The starting design was a 122-residue nanobody modelled in complex with a NUDIX hydrolase from Bacillota. All structures and effects on binding described here were computed by structure prediction, and none was measured in a laboratory. Residues are numbered sequentially along each chain, not by an antibody scheme.

Target sequence: MTQINFSVKGLIVRNHEFLALHKVSSRCEYFDLPGGKMKQNESAEETLRREILEETSLLVRPIRLLHQWDFINDDYLIMGVIYLCEIIEGEIKLSNEHDYYEWLPLNEDSIPLLTPSLAQSISHLNFEKI

Starting design: AVQLQASGGGFVQPGGSLRLSCAASGFTISTYLMGWFRQAPGKEREFVSAILITWDVTYYADSVKGRFTISRDNSKNTVYLQMNSLRAEDTATYYCAAVDVSASDSSSKTYWGQGTQVTVSS

The nanobody lay across the target's strands and an adjacent loop. In CDR2, W55 packed against target F6, V8, M38, S43, A44 and V81, while Y59 rested on target F6, Q68 and M79. In CDR3, V99 met target I4, and V101 met target F6 and M38. Framework residues F37, F47 and W112 extended the interface over target M1, I4, L77 and M79. Each mutant was built on and compared with the working design, the best variant up to that point.

Predicted binding dropped with the CDR3 mutation S108L. The serine had only grazed target I4 and N5, and the leucine mutant could not be placed on the target with confidence. A bulky nonpolar group may have been a poor match for the polar groups nearby, although there was no reliable pose to confirm this. The starting design was kept.

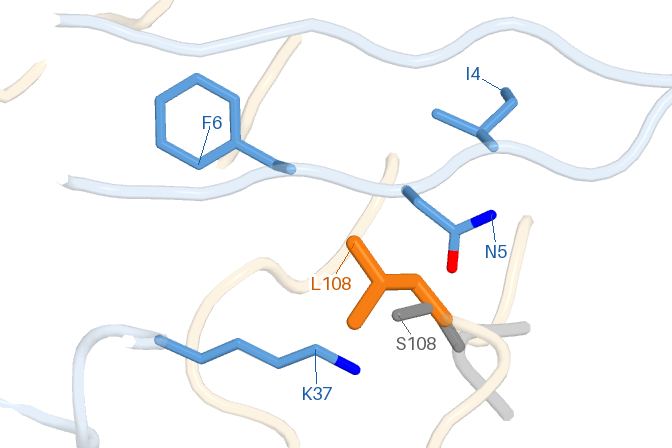
Binder mutation S108L beside target I4, N5, F6 and K37, with the old side chain in gray, the new one in orange and target residues in blue. These views use one predicted model apiece and draw its polar contacts as dashes; a bond that most other predictions lack is treated as absent in the text.

The V57L substitution in CDR2 greatly enhanced predicted affinity for the target. Valine had contacted target Q68 and V81, whereas leucine contacted Q68 and F6. The longer side chain plausibly improved hydrophobic packing around the target's aromatic ring, which several binder residues already shared. This mutant became the working design.

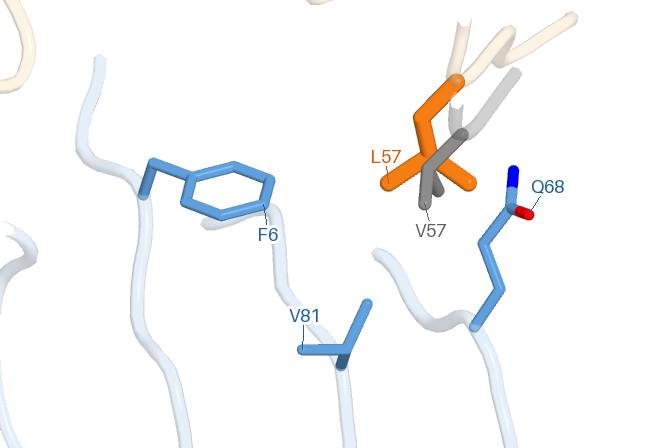
Binder mutation V57L with target F6, Q68 and V81.

Modelling suggested that, with Y59N in CDR2 and A103W and D105Y in CDR3, the binder lost a great deal of affinity. No reliable pose emerged. Y59 had packed against target F6, Q68, D70 and M79 and hydrogen-bonded to the backbone of target G80. By contrast, A103 had only brushed target K37, and D105 had lacked a steady partner. Loss of the aromatic ring was a likely cause, but the two bulky additions to CDR3 could also have contributed. All three mutations were discarded.

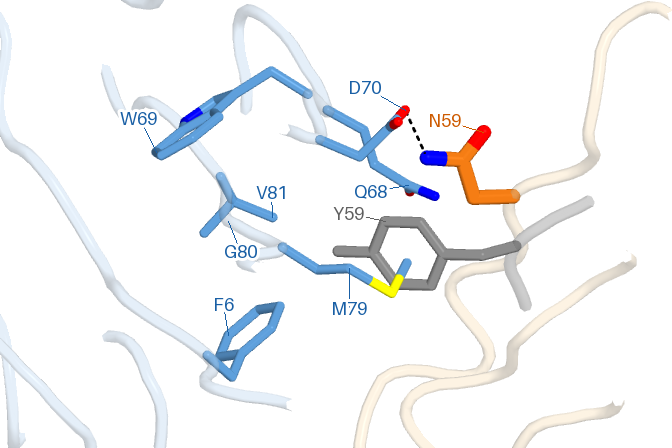
Binder mutation Y59N among target F6, Q68, D70, M79 and G80.

For T54Q in CDR2 combined with A103G and S108N in CDR3, the prediction was better binding. Each original residue had made only marginal contact, T54 with target M38 and the other two with target K37. Q54 now lay against target N41 and hydrogen-bonded to the backbone of target E42, and G103 formed a backbone-to-backbone hydrogen bond with target M38. N108 bonded to target K37 and the backbone of target F6. The longer amide side chains appeared to reach polar partners that the short hydroxyl side chains had missed, though this mutant could not apportion the gain. All three mutations were carried forward.

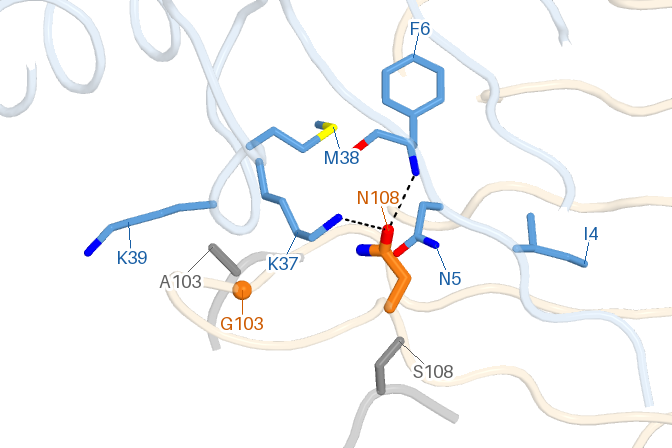
Binder mutations S108N and A103G with target I4, N5, F6, K37, M38 and K39.

Against the working design, the variant carrying T58S in CDR2 and V101D and S107A in CDR3 lost heavily on predicted affinity. Its position on the target was uncertain. T58 had bonded to target Q68 through its backbone, which serine could in principle also do, and S107 had merely skirted target Q3, N5 and K37. V101, however, had packed against target F6 and M38. Placing a carboxylate against these nonpolar side chains was the most plausible penalty, although V101D was not tested alone. The working design was unchanged.

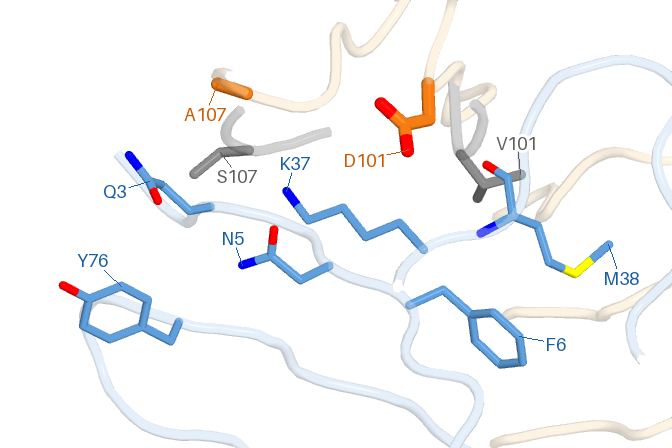
Binder mutations V101D and S107A near target Q3, N5, F6, K37 and M38.

Incorporating Y59W in CDR2 was predicted to boost affinity. Tryptophan retained the tyrosine's contacts with target F6, Q68, D70 and M79 and added packing on target G80, while its hydrogen bond went to the backbone of target W69 instead of G80. The larger ring system probably covered the strands more fully while still supplying a hydrogen-bond donor. Nearby, binder W55 exchanged target V8 for V81, and binder Q54 lost its bond to target E42. Y59W joined the working design.

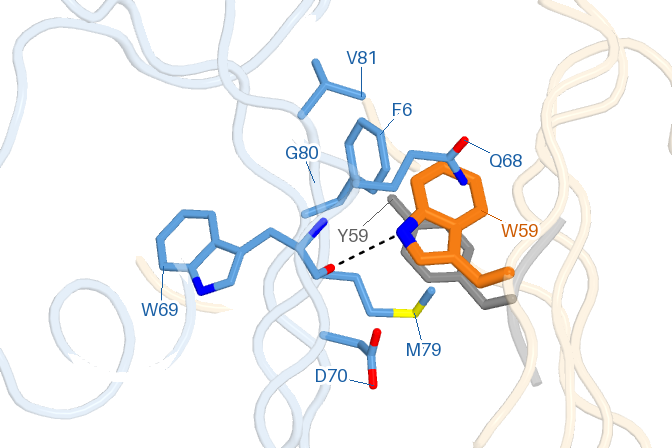
Binder mutation Y59W with target F6, Q68, W69, D70, M79 and G80.

Given A50V in CDR2, computed binding fell. Both alanine and valine touched target M79, but in the mutant binder L57 lost contact with target Q68, and binder W59 with target G80. Other contacts formed, including one between binder F47 and target I72. The branched side chain may have displaced its neighbours without finding a new partner of its own. Alanine was retained.

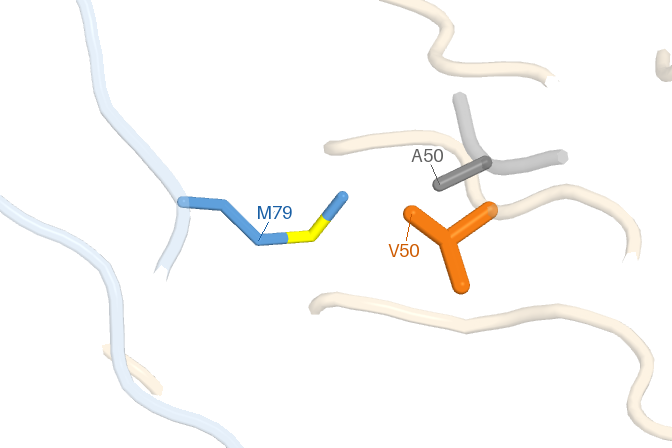
Binder mutation A50V beside target M79.

The G103I substitution in CDR3 reduced modelled affinity. Glycine had by then been only lightly in touch with target K37 and M38, whereas isoleucine packed against target K37 and K39 and made a backbone hydrogen bond with M38. Further along the loop, however, the backbones of binder D105 and S106 lost their bonds to target K37 and N5, respectively. Glycine's flexibility may have allowed a loop shape worth more than the added packing, and G103 stayed.

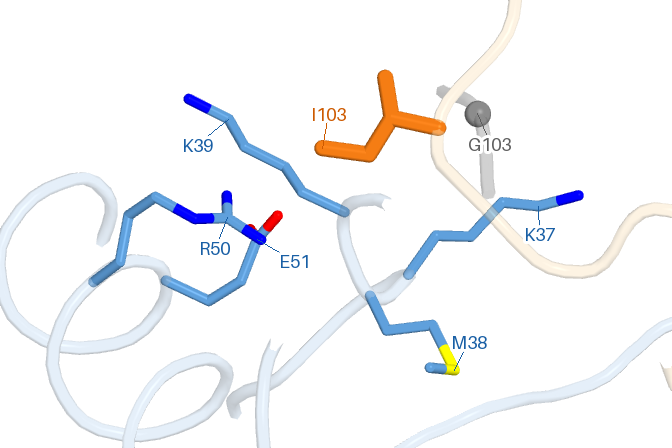
Binder mutation G103I with target K37, M38, K39, R50 and E51.

Modelling indicated that the binder lost affinity upon W55M and W59Y in CDR2 together with D105E in CDR3. W55 had contacted target F6, M38, S43, A44 and V81 and bonded to the backbone of target E42, whereas methionine reached only target V81 and Y83. Tyrosine at position 59 no longer packed on target F6 or G80, and E105 preserved the backbone bond to target K37. Tyrosine had already ranked below tryptophan at position 59, and the diminished contacts at position 55 probably added to the cost. The mutant was set aside.

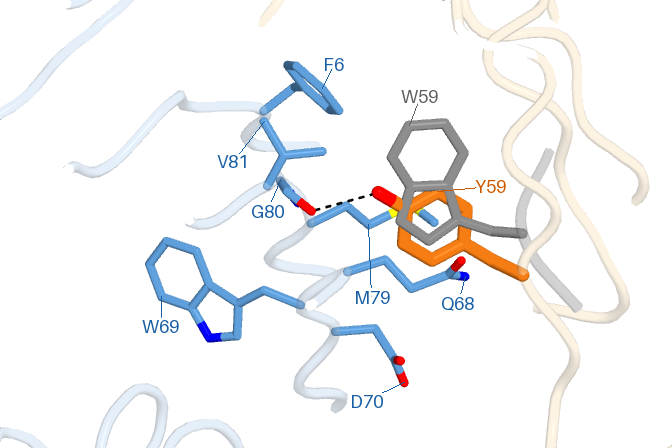
Binder mutation W59Y among target F6, Q68, W69, D70, M79 and G80.

For W55L and L57V in CDR2 with N108S in CDR3, the prediction was much worse binding. L55 kept only target A44 and V81 from the tryptophan's partners, while V57, like leucine, touched target Q68. S108 held no steady contact, giving up the asparagine's hydrogen bonds to target I4, F6 and K37. The mutant reversed the favorable V57L change and apparently weakened both loops at once, so the loss could not be assigned to one mutation. None was adopted.

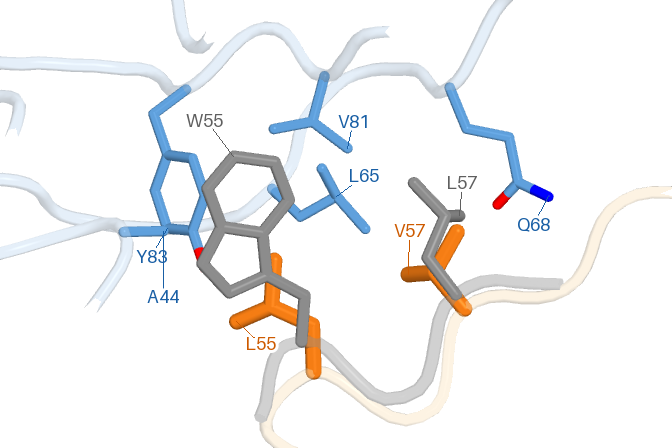
Binder mutations W55L and L57V, with the old binder laid onto the new pose, near target A44, L65, Q68, V81 and Y83.

Compared with the working design, the W59L variant lost by a wide margin on expected affinity. Leucine at this CDR2 position contacted only target Q68. Packing on target F6, D70, M79 and G80 disappeared, as did the hydrogen bond to target W69. Hydrophobicity alone thus seemed insufficient at a site where tyrosine and tryptophan had each offered a broad, flat face and a donor for the target backbone. W59 remained.

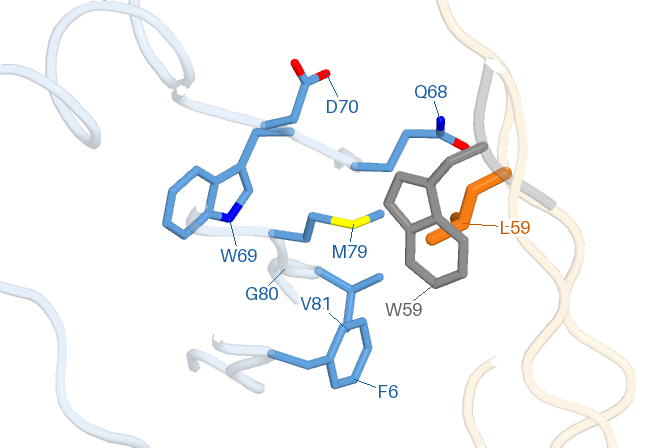
Binder mutation W59L with target F6, Q68, W69, D70, M79 and G80.

Incorporating Q54V in CDR2 with N108S and T110K in CDR3 was predicted to reduce affinity sharply. Position 54 made only glancing contact before and after. K110 improved on the threonine's light touch, packing against target I4 and bonding to the backbone of target T2. Serine at position 108, however, again lacked the asparagine's hydrogen bonds, and binder S106 lost its bond to target N5. These losses may have outweighed the lysine's new contacts, although the individual effects were unresolved. The mutations were not kept.

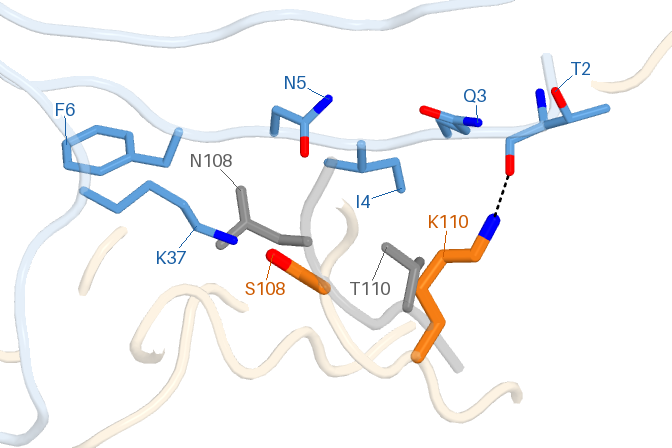
Binder mutations N108S and T110K beside target T2, Q3, I4, N5, F6 and K37.

With S102Q in CDR3, predicted binding declined. Glutamine kept the serine's contact with target K39, added packing on target Q40 and hydrogen-bonded to the Q40 backbone. Nothing was lost elsewhere, so the contacts did not explain the result. The working design retained serine.

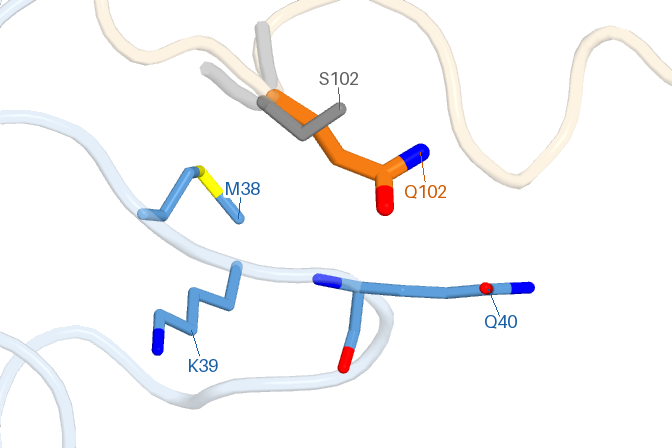
Binder mutation S102Q with target M38, K39 and Q40.

The L33W substitution in CDR1 strongly reduced computed affinity. Leucine had sat loosely by target F6 and M79, whereas tryptophan pressed against target I4, L77 and M79. Although binder L52 and Q54 gained contacts, binder S106 and N108 lost their backbone bonds to target N5 and I4, respectively. The large ring may have wedged CDR3 away from the target's N-terminal strand. The mutation was dropped.

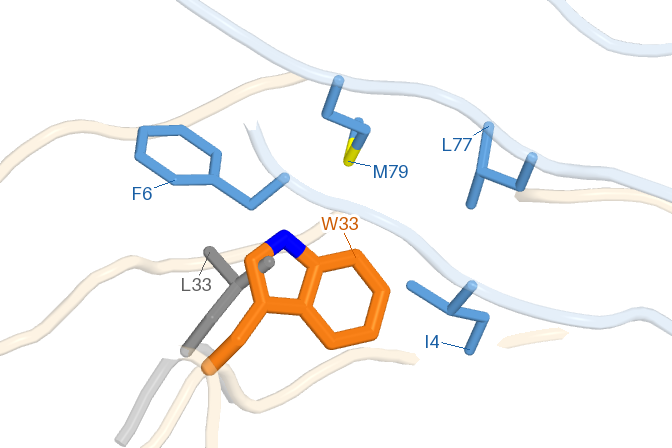
Binder mutation L33W among target I4, F6, L77 and M79.

Against the working design, the variant with N108S alone lost on predicted affinity. The CDR3 asparagine had paired its backbone with that of target I4, bonded to the backbone of target F6, and both bonded to and packed against target K37. Serine only grazed target I4, N5 and K37. This mutant isolated a contribution from N108, probably arising from the reach of its amide and its ability to both donate and accept hydrogen bonds. The loss was smaller than in the two triple mutants containing N108S, suggesting that their other mutations had also carried a cost. N108 was kept.

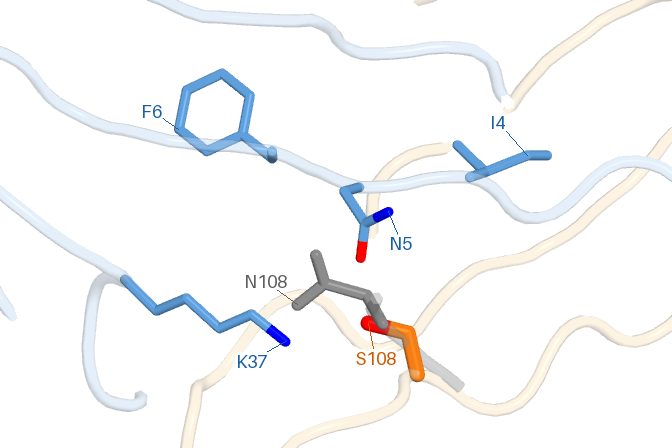
Binder mutation N108S with target I4, N5, F6 and K37.

The best design overall carried T54Q, V57L, Y59W, A103G and S108N. It was predicted to bind far better than the starting design, and its interface was modelled with confidence.

Final design: AVQLQASGGGFVQPGGSLRLSCAASGFTISTYLMGWFRQAPGKEREFVSAILIQWDLTWYADSVKGRFTISRDNSKNTVYLQMNSLRAEDTATYYCAAVDVSGSDSSNKTYWGQGTQVTVSS

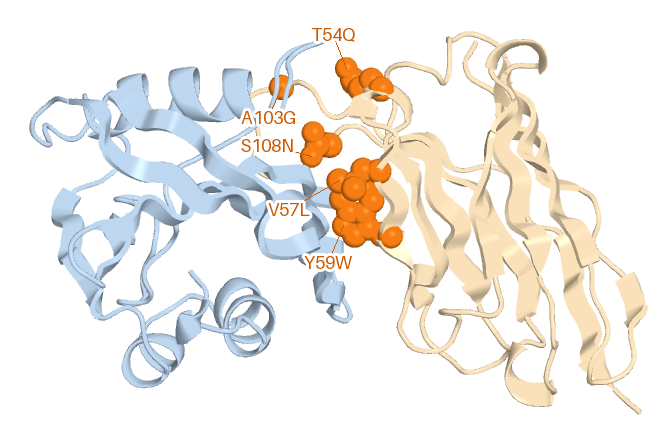
The whole final complex, with the target in pale blue, the binder in pale orange and the side chains that differ from the start as orange spheres.

The predictions favored a binder that covered the target's hydrophobic surface around F6, M38, M79 and V81 while hydrogen-bonding to the nearby backbone. In CDR2, position 59 was best served by a large aromatic side chain with a donor, tryptophan ranking above tyrosine and far above leucine. Leucine was strongly preferred to valine at position 57. Tryptophan at position 55, which bridged the target's strands and loop, and a nonpolar residue at position 101 also appeared important, though both were changed only alongside other residues. In CDR3, asparagine at position 108 was favored, linking the binder to the target's N-terminal strand and K37. Q54 and G103 entered together with N108, so their own share of that gain remained unknown.

The predictions disfavored added bulk at binder positions 33, 50, 102 and 103, where leucine, alanine, serine and glycine, respectively, outranked the larger residues tried. They also argued against leucine or serine at position 108 and, less directly, a negative charge at position 101. Extra local contacts did not reliably improve predicted binding, particularly when they came at the expense of the CDR3 backbone hydrogen bonds to target I4, N5 and K37.